# Side-chain preferences of a minibinder against a DUF4142 domain-containing protein

The target is a DUF4142 domain-containing protein from Flavobacteriales, modelled with this sequence: MKLMLSLLAAFVMFFQSSDLEALRDSYAVANQSKENAKNFIEIADKKTSSDPVISGYKAAAKVLEAKVSTEGKRKSLVKTGATSLESLIKSNPNNTELRLIRLSVQENVPKIVGYHKNLKEDKEFVLSNYSKQNAALKSYIKKFAAQSKTMTAAEKATLK

The starting design is an 88-residue minibinder: SEELTEEEVPAVKKKAIKLAKKIMRRVAGPGSDDLIEVLAVDEDDESALDKVANILFDYAYKGKGLTEEDQDLLAEIQKMVKRVKAAQ

Computed backbone of the complex, before any changes:
Amino acid sequence: MKLMLSLLAAFVMFFQSSDLEALRDSYAVANQSKENAKNFIEIADKKTSSDPVISGYKAAAKVLEAKVSTEGKRKSLVKTGATSLESLIKSNPNNTELRLIRLSVQENVPKIVGYHKNLKEDKEFVLSNYSKQNAALKSYIKKFAAQSKTMTAAEKATLK
Amino acid sequence: SEELTEEEVPAVKKKAIKLAKKIMRRVAGPGSDDLIEVLAVDEDDESALDKVANILFDYAYKGKGLTEEDQDLLAEIQKMVKRVKAAQ
């Protein structure tokens, strides 16, 4: 019984790690073109998981759908995604990757959206918790920082 | 945000539509589809505010390098839209 439960737990953790790498890799370039955005949205749509971070990327994909949508849907897509992301962070306030996702979303939506109040807060949370993260997430945070509009050059230099 | 009275709604709606047309003349090139579309909106149409808001929202998503000031103006119009809708 215990060995089977341990193997099941390890199996689930492996698939979640695979899913996170696919989501990180596709999201890192998602804002660069409509083609990249559609690819990330498709990848995120196919994920079925209770992991809050995977759900966070699905919320980010919902916001990004506004970029590739035609007329009349953009407001509701952004509202749905932002509301989901706020709920996830409220339930998981110390999750560094969720704060990074919100930072990225808020950096990349137009001002007319009015979703920008957490830029400084989330940036500071990510910077102060960077050293505690595993190697894969540290690598992703550095990739994000290279494109970040919120982080200063000095702050980016602290990410070793 | 402050709630509007029913008396204030028509004036704020008209101001939002006029401001949207003014900003679009500044940021969109002459003859652009977005400018033509927003200028064609009938200010007396009951759906005029929604039409204008959607045109601005779409423009902000597909528009080229807006200045910080232009982005602030577009966001202010959206705030006016929200206040009008909350009063209705």

The site joins two stretches of the target. One comprises A66, K67, E71, G72, R74, K75 and V78, and the other runs from V109 through P110, K111 and I112 to V113. Both mix nonpolar residues with basic ones, whose long side chains offer a hydrocarbon stem for packing and a charged tip for salt bridges.

The binder meets this surface with helices 3 and 4. On helix 3, F57 and Y61 span both stretches, A60 lies against target I112, and D58 pairs with target R74. On helix 4, E68, D72 and A75 engage target K111, while Q78 rests on target I112.

All structures and all shifts in binding described here come from computation, and none has been checked by experiment. Each mutant of the binder is made from the incumbent, the best design so far, and judged against it.

## Helix 3 across the two stretches

The first mutant combines Y61D and A75L, and its predicted affinity is lower. In the starting design, the Y61 ring lies against target A66, K67, R74, V78, P110 and V113, while binder A75 touches target K111. The mutant cannot be placed reliably on the target, so its contacts are unknown. Exchanging a broad aromatic ring for a short carboxylate plausibly sacrifices much of that packing, although the larger leucine may share the blame. The starting design is retained.

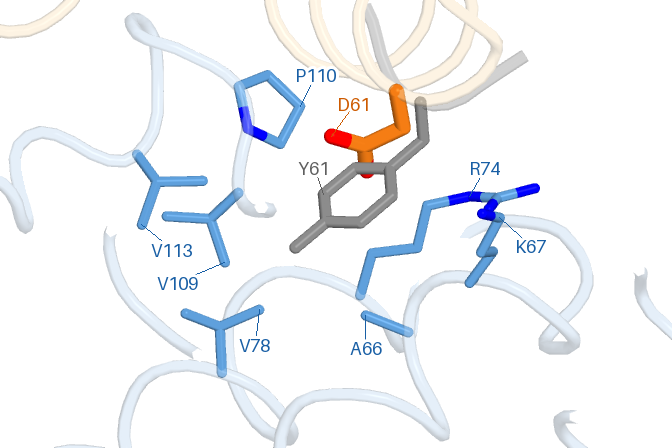
Y61D, laid onto the earlier design's pose, with the old side chain in gray, the new one in orange and target A66, K67, R74, V78, P110 and V113 in blue. The close-ups each come from a single predicted structure, whose polar contacts are dashed; a bond that most other predictions lack is treated as absent in the text.

F57I is predicted to be advantageous. The phenylalanine contacts target R74, K75, I112 and V113, and isoleucine keeps all but V113. Elsewhere, binder A60 loses touch with target I112, and binder Y61 with target V78. These losses do not explain the gain, but a compact, branched side chain may fit more comfortably than a ring between the basic stems and target I112. F57I is carried forward.

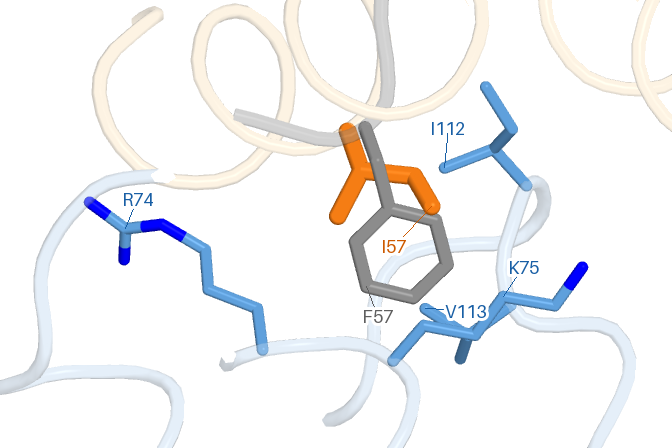
F57I beside target R74, K75, I112 and V113.

Introducing A53E and A60V together brings a predicted gain. Binder A53 has no persistent contact with the target, whereas glutamate lies along target K75 and forms a salt bridge with it. Binder D50 also gains a bridge to that lysine. At position 60, alanine touches target P110 in the incumbent, and valine reaches target I112 as well. Either charge pairing or added packing could be responsible, and this mutant cannot separate them. Both mutations enter the incumbent.

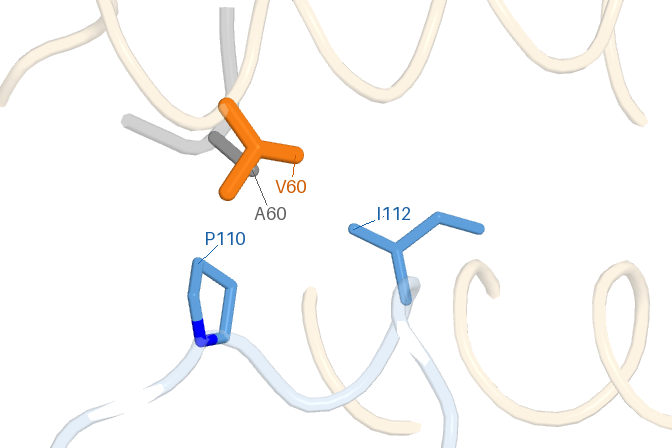
A60V with target P110 and I112.

With the reversion I57F, predicted affinity is lower. In this background, the isoleucine contacts target K75, I112 and V113, and phenylalanine adds target R74. The ring again touches more of the target yet fares worse, which suggests that shape matters more than reach at this position. The incumbent keeps I57.

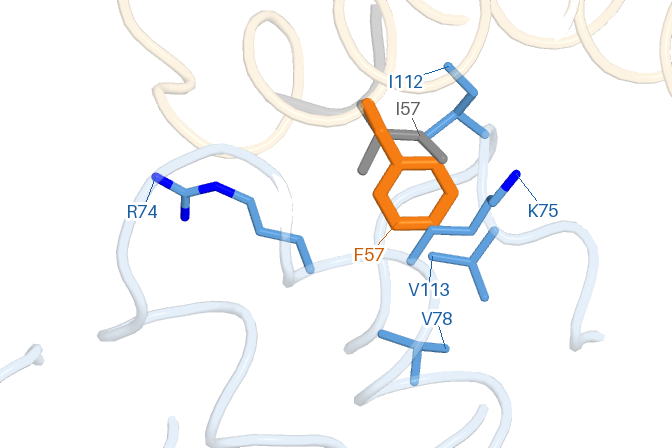
I57F among target R74, K75, V78, I112 and V113.

## Around target P110, K111 and I112

The pair V60L and L74F produces a large predicted loss. In the incumbent, V60 sits against target P110 and I112, and L74 meets the same isoleucine from helix 4. The mutant yields no dependable bound arrangement. Both mutations preserve nonpolar character while adding bulk near one target residue, so crowding is a reasonable inference, though it cannot be assigned to either alone. Neither is kept.

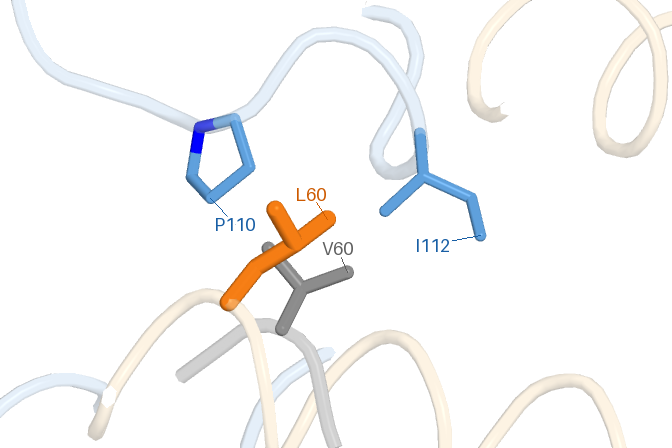
V60L next to target P110 and I112.

Q71Y is predicted to be damaging. The binder's glutamine only grazes target K111, and tyrosine finds no lasting partner on the target. So small a change in contact explains little, although a flexible amide may suit the neighbourhood of the lysine better than a rigid ring. Binder Q71 stays.

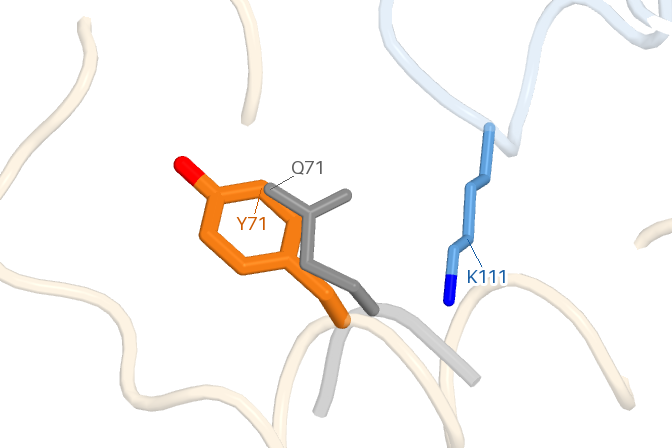
Q71Y and target K111.

## The target loop leading to R74

D58E is predicted to be tolerated, with essentially no change in affinity. Aspartate lies against target E71, hydrogen bonds to the backbone of target G72 and forms a salt bridge with target R74. Glutamate preserves the bridge, but packs against target G72 and R74 and moves its hydrogen bond to the arginine's backbone. Binder I57 also gains contact with target R74, and binder Y61 with target V113. The shared charge pair may matter more than its exact geometry. The incumbent retains D58.

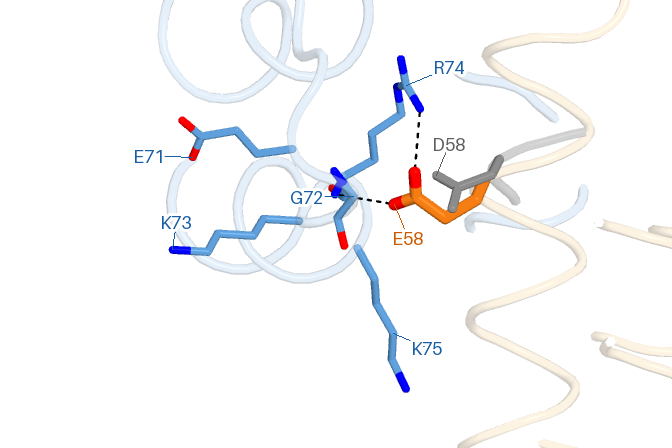
D58E alongside target E71, G72, K73, R74 and K75.

## Side chains facing target I112 and K75

Predicted affinity is much lower with L74K. Lysine still touches target I112, as leucine does, but binder Q78 loses its contact with that residue. A likely cost is the placement of a charged amine beside nonpolar surface, on a site that is already rich in positive charge. A contact can thus persist while its chemistry becomes unsuitable. The mutation is dropped.

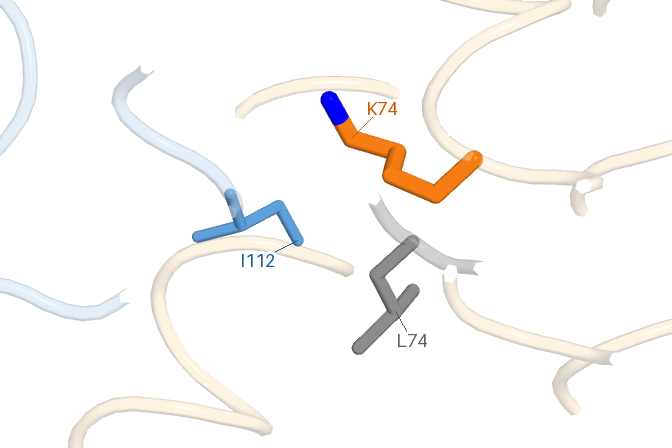
L74K against target I112.

Combining E53D with K62A gives a predicted loss. Aspartate keeps the salt bridge to target K75 but lacks glutamate's packing against it, and the bridge from binder D50 disappears. Binder Y61 gains contact with target V113, while position 62 only brushes target R74 as either lysine or alanine. The contact changes point toward the shorter acid, but an effect of K62A cannot be excluded. Binder E53 and K62 remain.

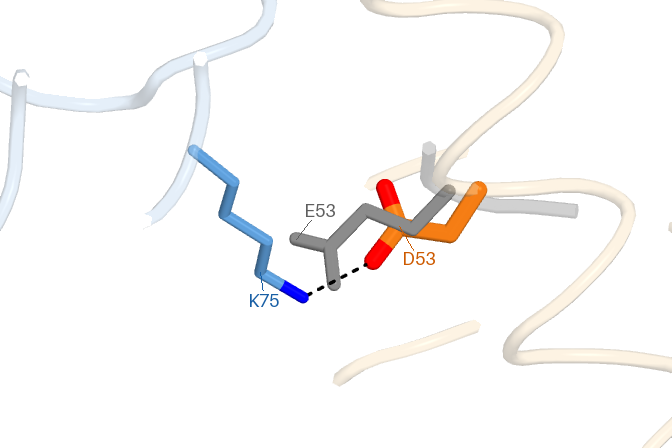
E53D with target K75.

I57D is predicted to be severely damaging. Isoleucine nestles against target K75, I112 and V113, whereas the aspartate mutant has no trustworthy docked position. Nearby basic residues might seem to invite an acid, but this position apparently serves nonpolar packing, and stripping water from a carboxylate there would be costly. The incumbent is unchanged.

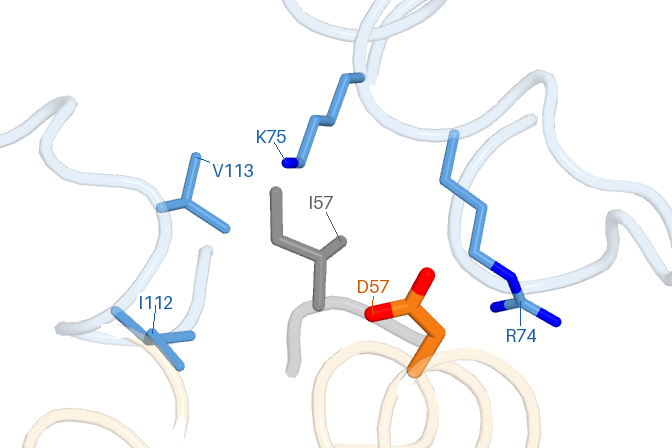
I57D amid target R74, K75, I112 and V113.

After the reversion V60A, predicted affinity is higher. Alanine keeps the contact with target P110 and gives up target I112. Binder I57 gains contact with target R74, and binder D50 loses its bridge to target K75. A smaller residue may let helix 3 settle more favorably. This mutant becomes the incumbent, and it differs from the earlier F57I design only by A53E. The predicted gain from A53E with A60V can therefore be credited to the glutamate.

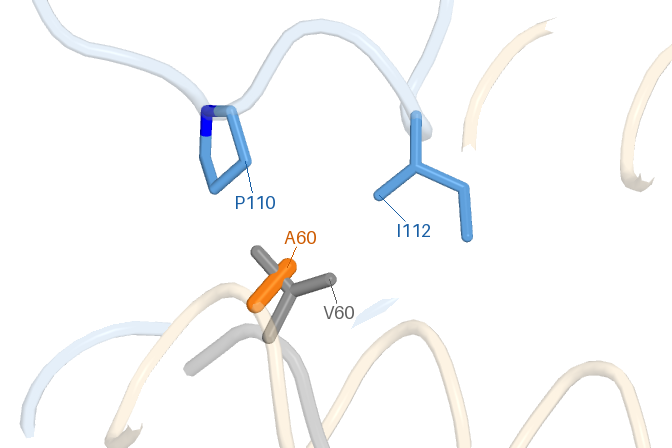
V60A beside target P110 and I112.

Together, L74M and K82D are predicted to be advantageous. Methionine maintains leucine's contact with target I112, using a more flexible nonpolar chain. Binder K82 has no stable target partner, whereas aspartate forms a salt bridge with target K75. Binder E53 stops packing against that lysine but remains paired with its charge. The charge reversal is an attractive explanation, although its contribution is not isolated from that of methionine. Both mutations are carried forward.

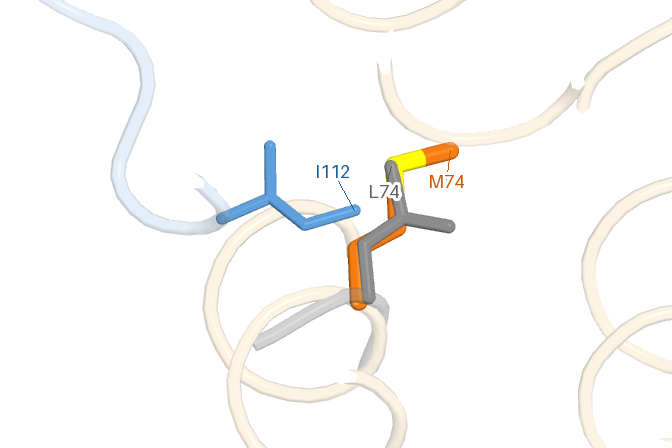
L74M next to target I112.

## Helix 4 along target K111

A mutant carrying Q71L and A75V shows a predicted loss. In the incumbent, Q71 and A75 both lie against target K111. Valine maintains its contact, but leucine only skims the lysine, and binder L56 loses touch with target I112. Removing the polar amide could be responsible, as could adding a branched valine, which suits a helix less well than alanine. Neither mutation is adopted.

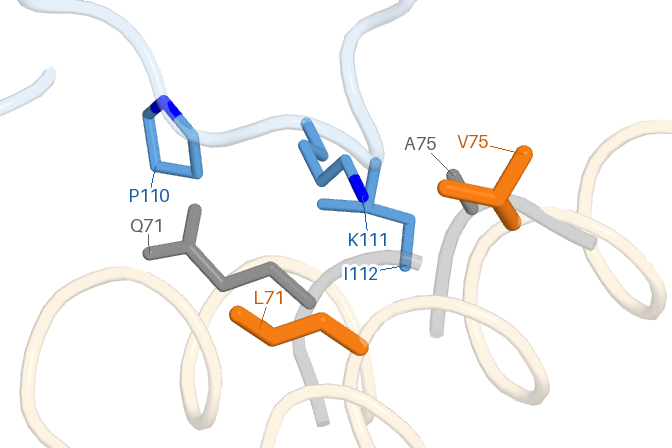
A75V and Q71L with target P110, K111 and I112.

When Q71Y is paired with A75M, predicted affinity is far lower. Tyrosine gives up the glutamine's contact with target K111. Methionine keeps alanine's contact with that lysine and extends to target H116, while binder E53 regains its packing against target K75. Q71Y was unfavorable alone in an earlier background and probably contributes here, but the share due to methionine is unknown. The incumbent stands.

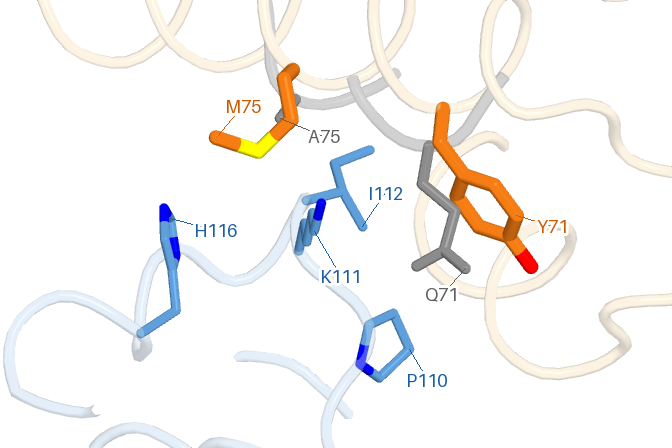
A75M and Q71Y near target P110, K111, I112 and H116.

D72N leaves predicted affinity about the same. The aspartate's salt bridge to target K111 becomes a hydrogen bond from asparagine. A neutral polar partner appears sufficient, perhaps because binder E68 already offers that lysine a countercharge. The incumbent keeps D72.

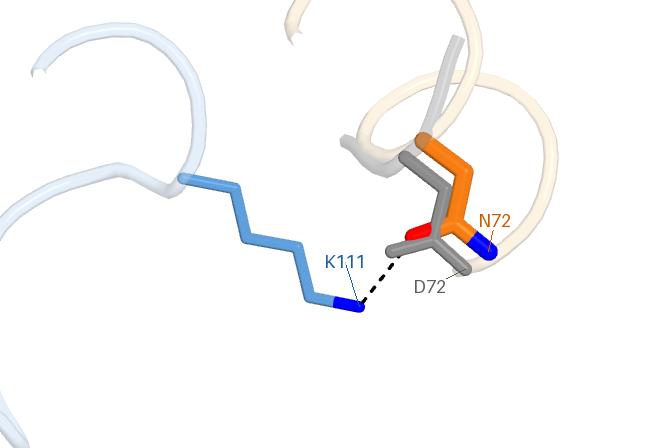
D72N facing target K111.

## The interface as a whole

The best design carries A53E, F57I, L74M and K82D, and its predicted affinity is far higher than that of the start. Its interface is modelled with confidence, and its sequence is: SEELTEEEVPAVKKKAIKLAKKIMRRVAGPGSDDLIEVLAVDEDDESALDKVENILIDYAYKGKGLTEEDQDLMAEIQKMVDRVKAAQ

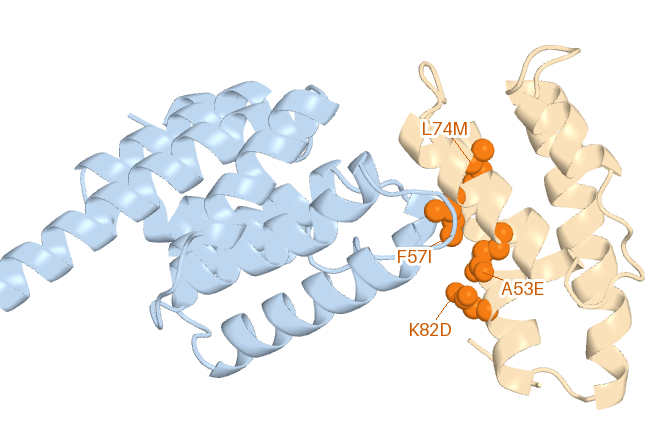
The final complex, with the target in pale blue, the binder in pale orange and side chains that differ from the start as orange spheres.

The predictions favor a closely fitted nonpolar centre over target P110, I112 and V113. Binder position 57 does best with isoleucine, ahead of phenylalanine and far ahead of aspartate, and position 60 prefers alanine to valine. Binder Y61 spans both stretches of the site and appears worth preserving, although it was changed only as part of a pair. At binder position 74, methionine or leucine suits the contact with target I112.

Around this centre, the models favor acidic or polar partners for the target's basic side chains. Binder E53 and D82 pair with target K75, and either acid at position 58 serves target R74. Target K111 is met by binder E68, Q71, a small A75, and aspartate or asparagine at position 72. The predictions argue against aspartate at binder position 57, lysine at 74 and tyrosine at 71, and, on the evidence of paired mutations, against large side chains at 60 and 75 or a ring at 74. Added bulk tends to lower predicted affinity at this site, even when it reaches more of the target.